# Shaping a two-helix minibinder against a Caulobacter DUF4020 protein

A histidine in a target loop sat in the middle of this binding site, with side chains from both helices of a 70-residue minibinder gathered around it. The target was a DUF4020 domain-containing protein from Caulobacter. None of these binders was made or assayed, so every structure and binding effect here is a prediction.

Target sequence: MGFDLGYLRELAEDALEHPGWSGLSDYFRFRHQGLRREALEALDVFMAGAVTWPLAQRVTLVVWIGEKRMAYRGQPEAVLPVPLFRLLVRPTLEEWVAAKPFDPWPLVWLARLSSGGSTWHAPPQPFLREALERDPLFAPARLDLVAAVLADIAFHQHELPDAYLGDARADLAALGEARGLLAGLDDDSVADLAPRIAWARSEALAWLEREAAV

Starting binder: SREIVNEIRKILYELYYEIVGEGYEAINEIFGETGDDELIYELKKDFKEEVTEIFYELYYIVDLIEKALK

Here is the predicted structure of the unmutated complex.
Amino acid sequence: MGFDLGYLRELAEDALEHPGWSGLSDYFRFRHQGLRREALEALDVFMAGAVTWPLAQRVTLVVWIGEKRMAYRGQPEAVLPVPLFRLLVRPTLEEWVAAKPFDPWPLVWLARLSSGGSTWHAPPQPFLREALERDPLFAPARLDLVAAVLADIAFHQHELPDAYLGDARADLAALGEARGLLAGLDDDSVADLAPRIAWARSEALAWLEREAAV
Amino acid sequence: SREIVNEIRKILYELYYEIVGEGYEAINEIFGETGDDELIYELKKDFKEEVTEIFYELYYIVDLIEKALK
């Protein structure tokens, strides 16, 4: 599987619209050209400067990278290479968590980068629950937590009707919580999630009914 | 005994994330500086798939134990 080379070229152009990001633009341009060593050298030079930026400027950069990485359909290491994540992105998110104790955003980003990603693998729910402790009404955390609950339950139900690879009663409780998290959010935001909650609930109930019949 | 089975499921869930996460960190440390993102991606994907296969079997065994305890 190769890269989406057009996307990397677009990222190089988009990065140039930000003052001081020319080194990051060079990284994407060299990556687009298949020039791996040149890309990593440009990235090293860029990061040496960027780590010294005020937190607000690093946050702007990290959110931009996170959004582009999440939108990219190719290999995520092309947009978020290991050195960039380890030396700049993760430390910036962790500093943001500590510096802004009422801001839920850095925890949402930690969850997004820890799940489904190839750079880092950690359970997303603890980050999202901490984000909701900071702001219980924060829609991005509520939506992402519902998606994370559904992903776990999909794993539990994946072998039905032969086996339920989880605790169906605990799953029913989690689905009730998930439905509550969608309350008050706009209809477009919840349109894909609400039917998935209903389906997962019906599958857990059907399993418990079969279990009781044995 | 149902509480014990659910405790085992919780341990398996946490252990799955720990094993995959440690494998990802090892791949990052060994190969991350190469910039060979296709290799890094394939190694992580293959490792995660192998661990996932093992954990599917472990969860299935837990389900069989739960049925036997009824």
């Amino acid at each position: 599987m190769g890269f989406d080379l057009g996307y990397l070229r677009e990222l190089a152009e988009d990065a140039l619209e930000h003052p001081g990001w020319s080194g990051l633009s060079d990284y994407f341009r060299f990556r687009h050209q298949g020039l791996r060593r040149e890309a990593l050298e440009a990235l090293d030079v860029f990061m040496a400067g960027a780590v010294t930026w005020p937190l607000a400027q690093r946050v702007t950069l990290v959110v931009w990278i996170g959004e582009k990485r999440m939108a990219y359909r190719g290999q995520p290491e092309a947009v978020l290479p290991v050195p960039l994540f380890r030396l700049l992105v993760r430390p910036t998110l962790e500093e943001w968590v500590a510096a802004k104790p009422f801001d839920p955003w850095p925890l949402v980003w930690l969850a997004r980068l820890s799940s489904g990603g190839s750079t880092w693998h950690a359970p997303p729910q603890p980050f999202l629950r901490e984000a909701l402790e900071r702001d219980p009404l924060f829609a991005p955390a509520r939506l992402d937590l519902v998606a994370a609950v559904l992903a776990d339950i999909a794993f539990h139900q994946h072998e039905l009707p032969d086996a339920y690879l989880g605790d169906a009663r605990a799953d029913l409780a989690a689905l009730g919580e998930a439905r509550g998290l969608l309350a008050g959010l706009d209809d477009d935001s919840v349109a894909d999630l609400a039917p998935r909650i209903a389906w997962a609930r019906s599958e857990a109930l059907a399993w418990l009914e079969r279990e009781a019949a044995v | 005994s149902r509480e014990i089975v659910n405790e085992i499921r919780k341990i398996l869930y946490e252990l799955y994330y720990e094993i995959v996460g440690e494998g990802y960190e090892a791949i990052n440390e060994i190969f991350g500086e190469t910039g060979d993102d296709e290799l890094i991606y394939e190694l992580k994907k293959d490792f995660k798939e192998e661990v996932t296969e093992i954990f599917y079997e472990l969860y299935y065994i837990v389900d069989l134990i739960e049925k036997a305890l009824k």

That histidine, H121, lay against the middle of the binder. The short turn between the binder's helices faced target R31 and R36, while its two ends lay near the target loop running from D162 to D167. Each mutant was built from and compared with the parent sequence, meaning the best design up to that point.

## Along the two helices

Y56K, in the second helix, was predicted to weaken binding greatly. The tyrosine had rested against target F155 and H158, and with lysine there the binder could not be placed reliably. A flexible, charged chain was probably a poor substitute for a ring beside those aromatic residues.

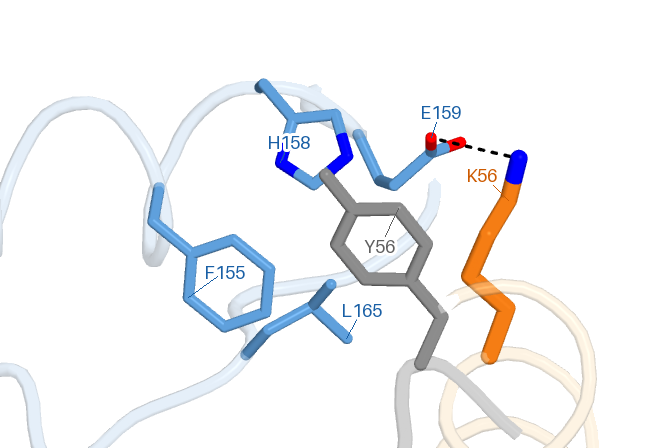
Binder Y56K near target F155, H158, E159 and L165, with the old side chain in gray, the new one in orange and target residues in blue. Only one of the repeated predictions is pictured each time, with dashes for its possible hydrogen bonds; some don't hold up in repeat predictions, and the text doesn't count them.

Y24R/T34I was also predicted to be very harmful. In the first helix, Y24 had nestled against target S118, W120 and H121, whereas T34 had only grazed target R36 and L40. No dependable binding arrangement emerged. Losing the ring seemed the likelier cause, although the substitutions were not separated.

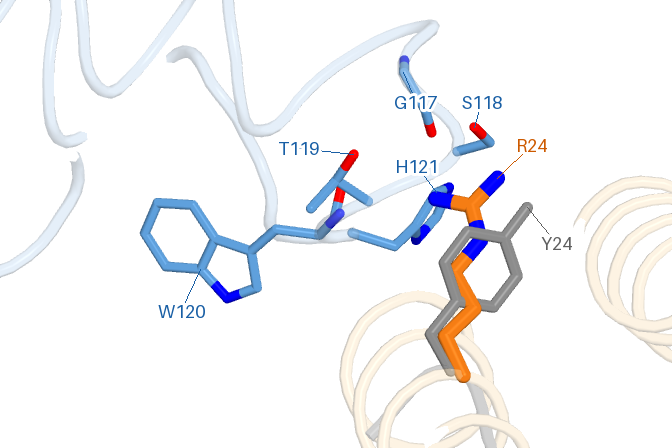
Binder Y24R, overlaid on the parent's pose, beside the target loop from G117 to H121.

K70H, at the binder's C-terminus, was predicted to be harmless. The lysine's salt bridge to target E211 disappeared, as did the one from binder R2, and histidine found no lasting partner. Binder R9 gained a hydrogen bond to the backbone of target G166. The terminal charge pair apparently mattered little, and with no overall gain the parent sequence was kept.

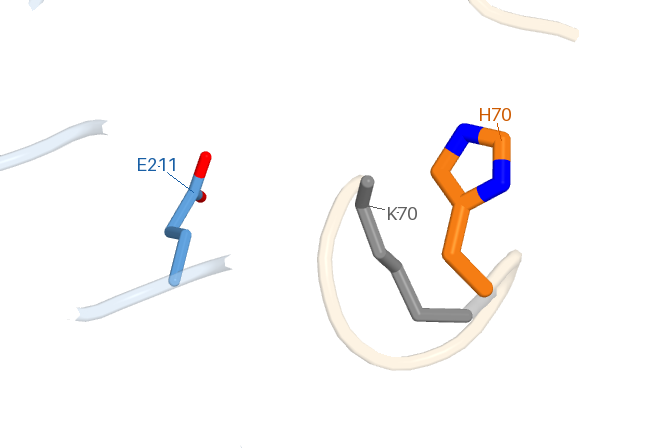
Binder K70H and target E211.

## Around the turn

Predicted affinity decreased sharply with N6G/G35Y. In the first helix, N6 had hydrogen-bonded to target D167, and in the turn, the backbone of G35 had bonded to target R31 and R36. The mutant's position on the target was uncertain. Glycine tends to loosen helices but allows turn geometries that other residues resist, so either substitution could have been responsible.

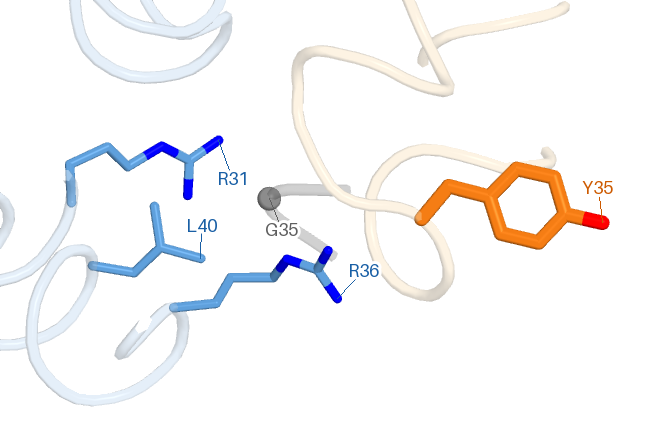
Binder G35Y, superimposed on the parent's pose, with target R31, R36 and L40.

Y41E/K67H, at opposite ends of the second helix, was predicted to destabilize the complex severely. Y41 had leaned on target Q75 and P76, while K67 had touched target W207 and hydrogen-bonded to the backbone of D162. Glutamate may have been repelled by nearby target E77, but there was no trustworthy model of the mutant complex, and neither substitution was tried alone.

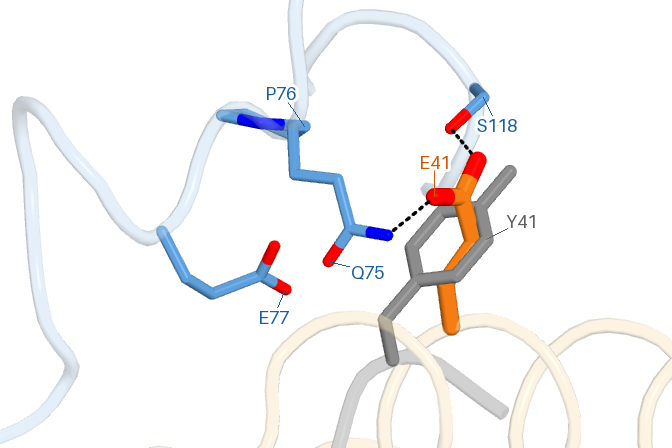
Binder Y41E beside target Q75, P76, E77 and S118.

The V20L/D36N mutant was predicted to bind more weakly. V20, in the first helix, had contacted target H121, and D36, in the turn, had formed a salt bridge with target R36. Again the new contacts could not be assigned. Leucine might have crowded the histidine, or neutral asparagine might have held the arginine less well.

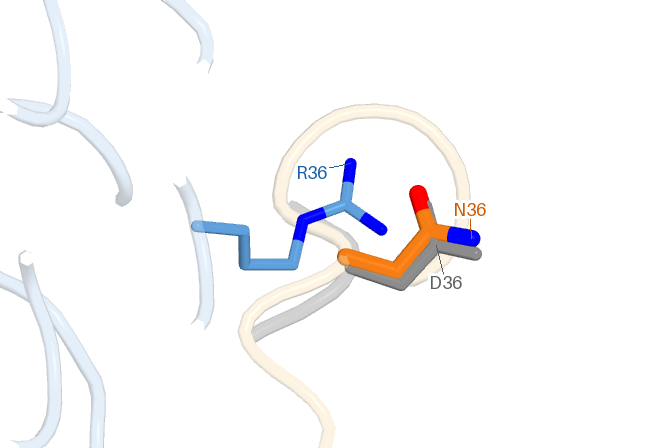
Binder D36N facing target R36.

D37E, at the start of the second helix, was predicted to weaken binding drastically. The aspartate had fitted against target R31 and E77, forming a salt bridge with the arginine. Glutamate kept the charge, yet the binder no longer had a convincing placement. This suggested a space too closely fitted for even one extra methylene group.

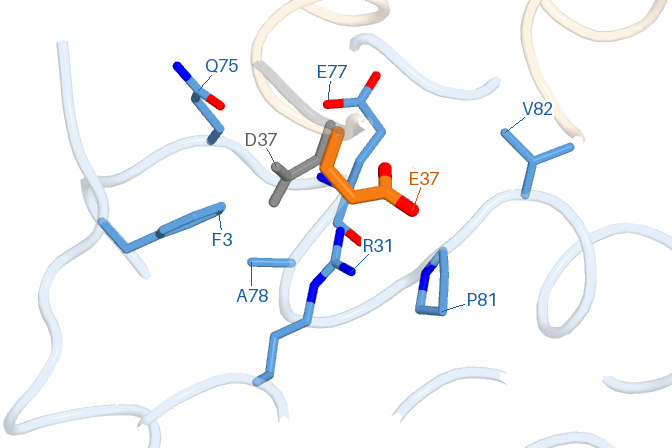
Binder D37E, laid onto the parent's pose, among target residues including R31, Q75, E77 and A78.

## The target's R86 helix and A163 loop

E29D/Y60W was predicted to strengthen binding greatly and became the parent sequence. In the first helix, E29 had lacked a steady partner, whereas the shorter aspartate formed a salt bridge with target R86. In the second, Y60 had lain on target A163 and L165, and the larger tryptophan spanned E159 and A163. Nearby, binder Y56 left target F155 and gained a hydrogen bond to E159. Both a better-placed charge and a broader ring were plausible contributors, and the credit could not be divided.

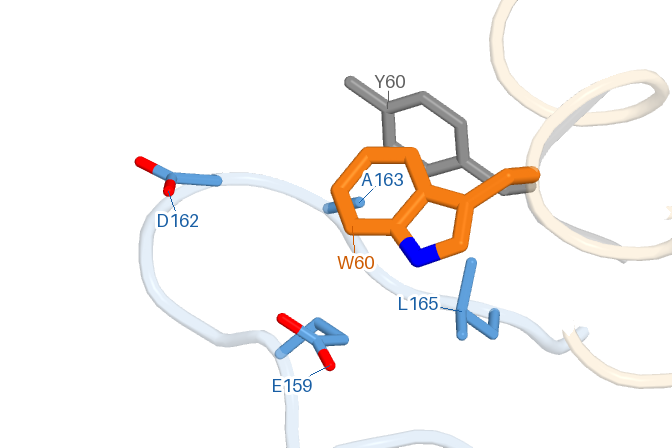
Binder Y60W with target E159, D162, A163 and L165.

G32L, late in the first helix, was predicted to be harmful. Leucine settled against target V82 and P83, which glycine had hardly reached. However, binder G35 lost its backbone hydrogen bond to target R31, and binder E25 lost its salt bridge to target R90. Filling the gap may have pushed the neighboring polar groups out of position, and glycine was retained.

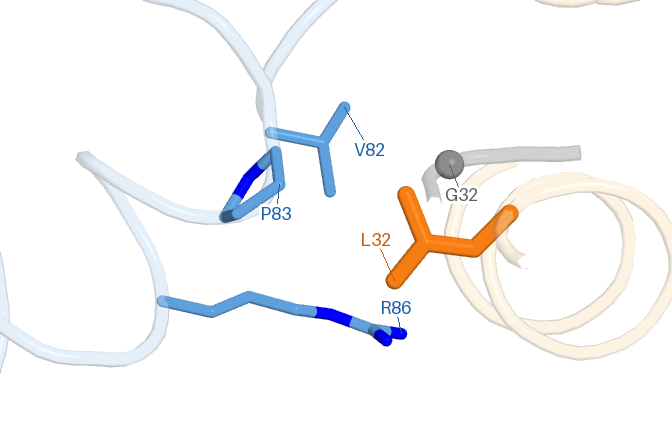
Binder G32L next to target V82, P83 and R86.

With D29Y, predicted affinity decreased. Tyrosine made no persistent contact, and target R86 lost its salt bridges to both D29 and E25 of the binder. Since the original glutamate had not engaged that arginine either, the pairing seemed to depend on aspartate's length as well as its charge.

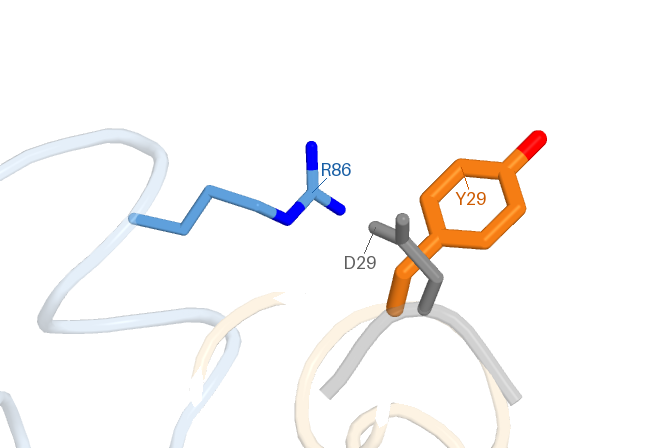
Binder D29Y and target R86.

E25D, one helical turn away, was predicted to leave binding about the same and was not adopted. The shorter side chain gave up salt bridges to target R86 and R90, while the backbone hydrogen bond to R86 survived. Elsewhere, binder W60 picked up contact with target L165. The lost bridges may have been dispensable because binder D29 still paired with R86.

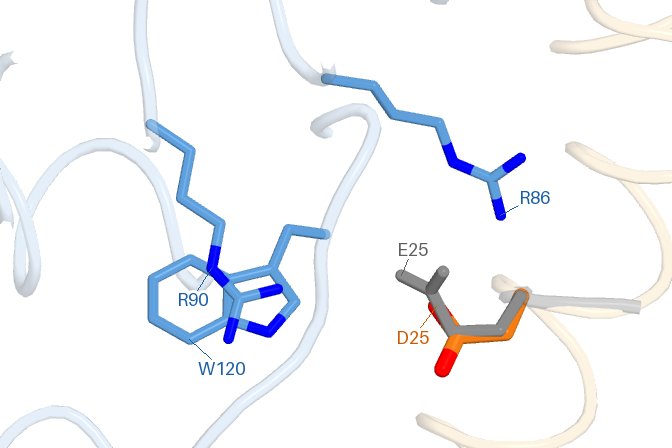
Binder E25D near target R86, R90 and W120.

D63F, in the second helix, was predicted to stabilize the complex substantially. Aspartate had only skimmed target A163, Y164 and L165, but phenylalanine sat against A163, L165 and W207. Binder W60 also reached L165, and binder R2 formed a salt bridge with target D167, although binder K67 lost its hydrogen bond to the backbone of target D162. The likely explanation was that a nonpolar ring could cover this hydrophobic patch, where a carboxylate would be costly to strip of water. This mutant became the parent sequence.

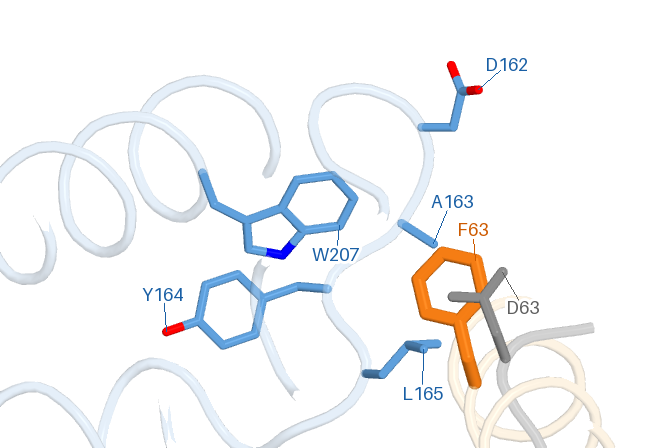
Binder D63F beside target A163, Y164, L165 and W207.

E25D/W60L was predicted to be harmless but offered no advantage, so it was set aside. D25 again kept only the backbone bond to target R86. Leucine made just glancing contact with target A163 and L165, where tryptophan had covered both along with E159. Binder F63 lost touch with L165, and binder N28 gained a hydrogen bond to the backbone of target T119. With F63 present, a large ring at position 60 appeared optional.

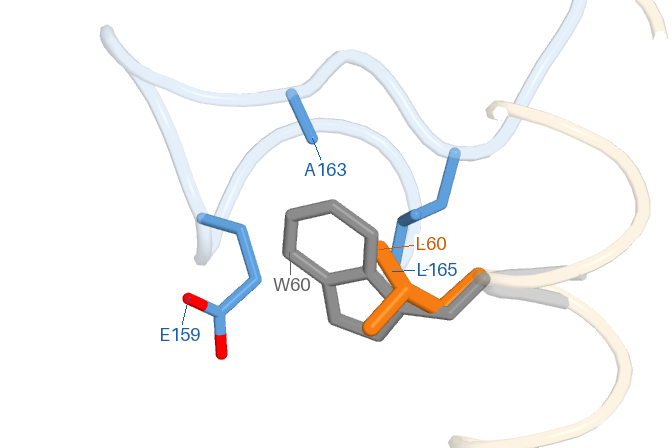
Binder W60L with target E159, A163 and L165.

## The histidine loop and its flanks

Y13V/Y24H, both in the first helix, was predicted to weaken binding. Valine could not reproduce the hydrogen bond and packing between Y13 and target D152. In the parent sequence, Y24 had bonded to the backbone of target G117 and lain against G117, W120 and H121, while histidine retained only H121. Both replacements were smaller, and the lost reach of either could have explained the result.

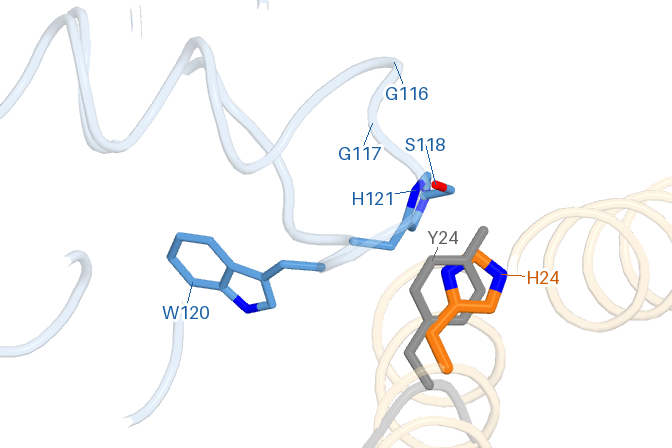
Binder Y24H alongside target G117, S118, W120 and H121.

The D36N/F63Q mutant was predicted to bind more weakly. Asparagine still touched target R36, without the salt bridge. Glutamine stayed against target A163 and L165 but no longer met W207. This fitted a preference for a nonpolar ring at position 63, although D36N had also appeared in another unfavorable pair and could have shared the blame.

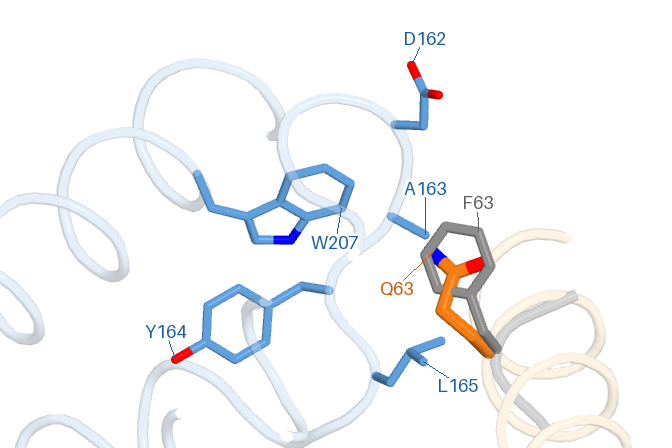
Binder F63Q near target A163, Y164, L165 and W207.

K44S, in the second helix, was predicted to destabilize the complex. Lysine had stretched across to target S118, lying against it and hydrogen-bonding to its backbone. Serine made no stable contact, presumably because it was too short. More distant contacts also slipped, including binder Y16 against target H121 and the backbone bond from binder G35 to target R31.

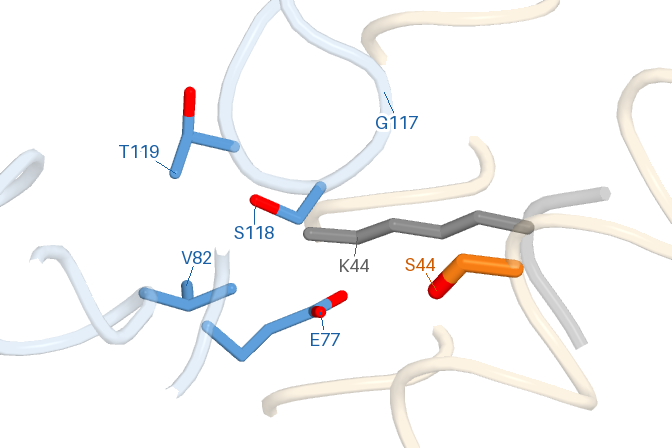
Binder K44S with target E77, G117, S118 and T119.

For R9N/Y41T, predicted affinity decreased. In the first helix R9 had lain along target G166, and in the second Y41 had rested on target Q75. Their shorter replacements merely brushed those regions, and binder Y16 again lost contact with target H121. Reduced surface coverage at either position was a reasonable explanation.

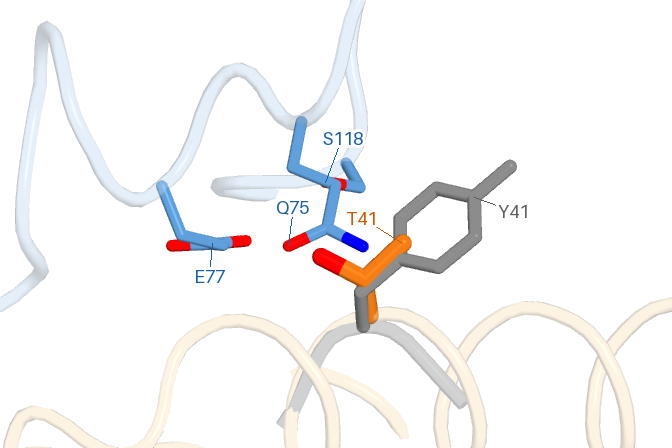
Binder Y41T beside target Q75, E77 and S118.

## What this target wants from a binder

The best design overall was E29D/Y60W/D63F. It was predicted to bind far more tightly than the starting binder, with a confidently modelled interface.

Final binder: SREIVNEIRKILYELYYEIVGEGYEAINDIFGETGDDELIYELKKDFKEEVTEIFYELYWIVFLIEKALK

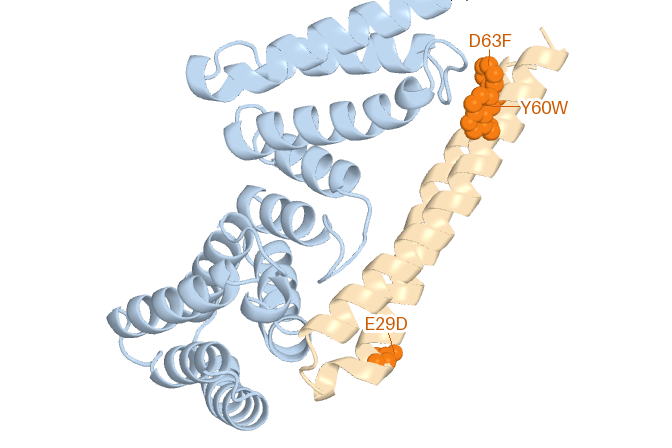
The final complex, with the target in pale blue, the binder in pale orange and the E29D/Y60W/D63F side chains as orange spheres.

The predictions most clearly favored aromatic side chains along the second helix: F63 against target A163, L165 and W207, and Y56 beside target H158. Position 60 was more forgiving, accepting leucine when F63 was present. At the target's histidine loop, they favored the long reach of binder K44 to the S118 backbone, and probably Y24 against W120 and H121. The case for Y24, like that for binder Y13, G35, D36 and Y41, rested only on double mutants.

Facing the target's arginines, the predictions favored short acids in specific places, with binder D37 at target R31 and binder D29 at target R86. Salt bridges from binder E25 and K70 could be lost at little predicted cost. The changes to avoid were lengthening D37, putting a bulky residue at G32 near the turn, shortening K44, and trading the rings at positions 56 and 63 for charged side chains.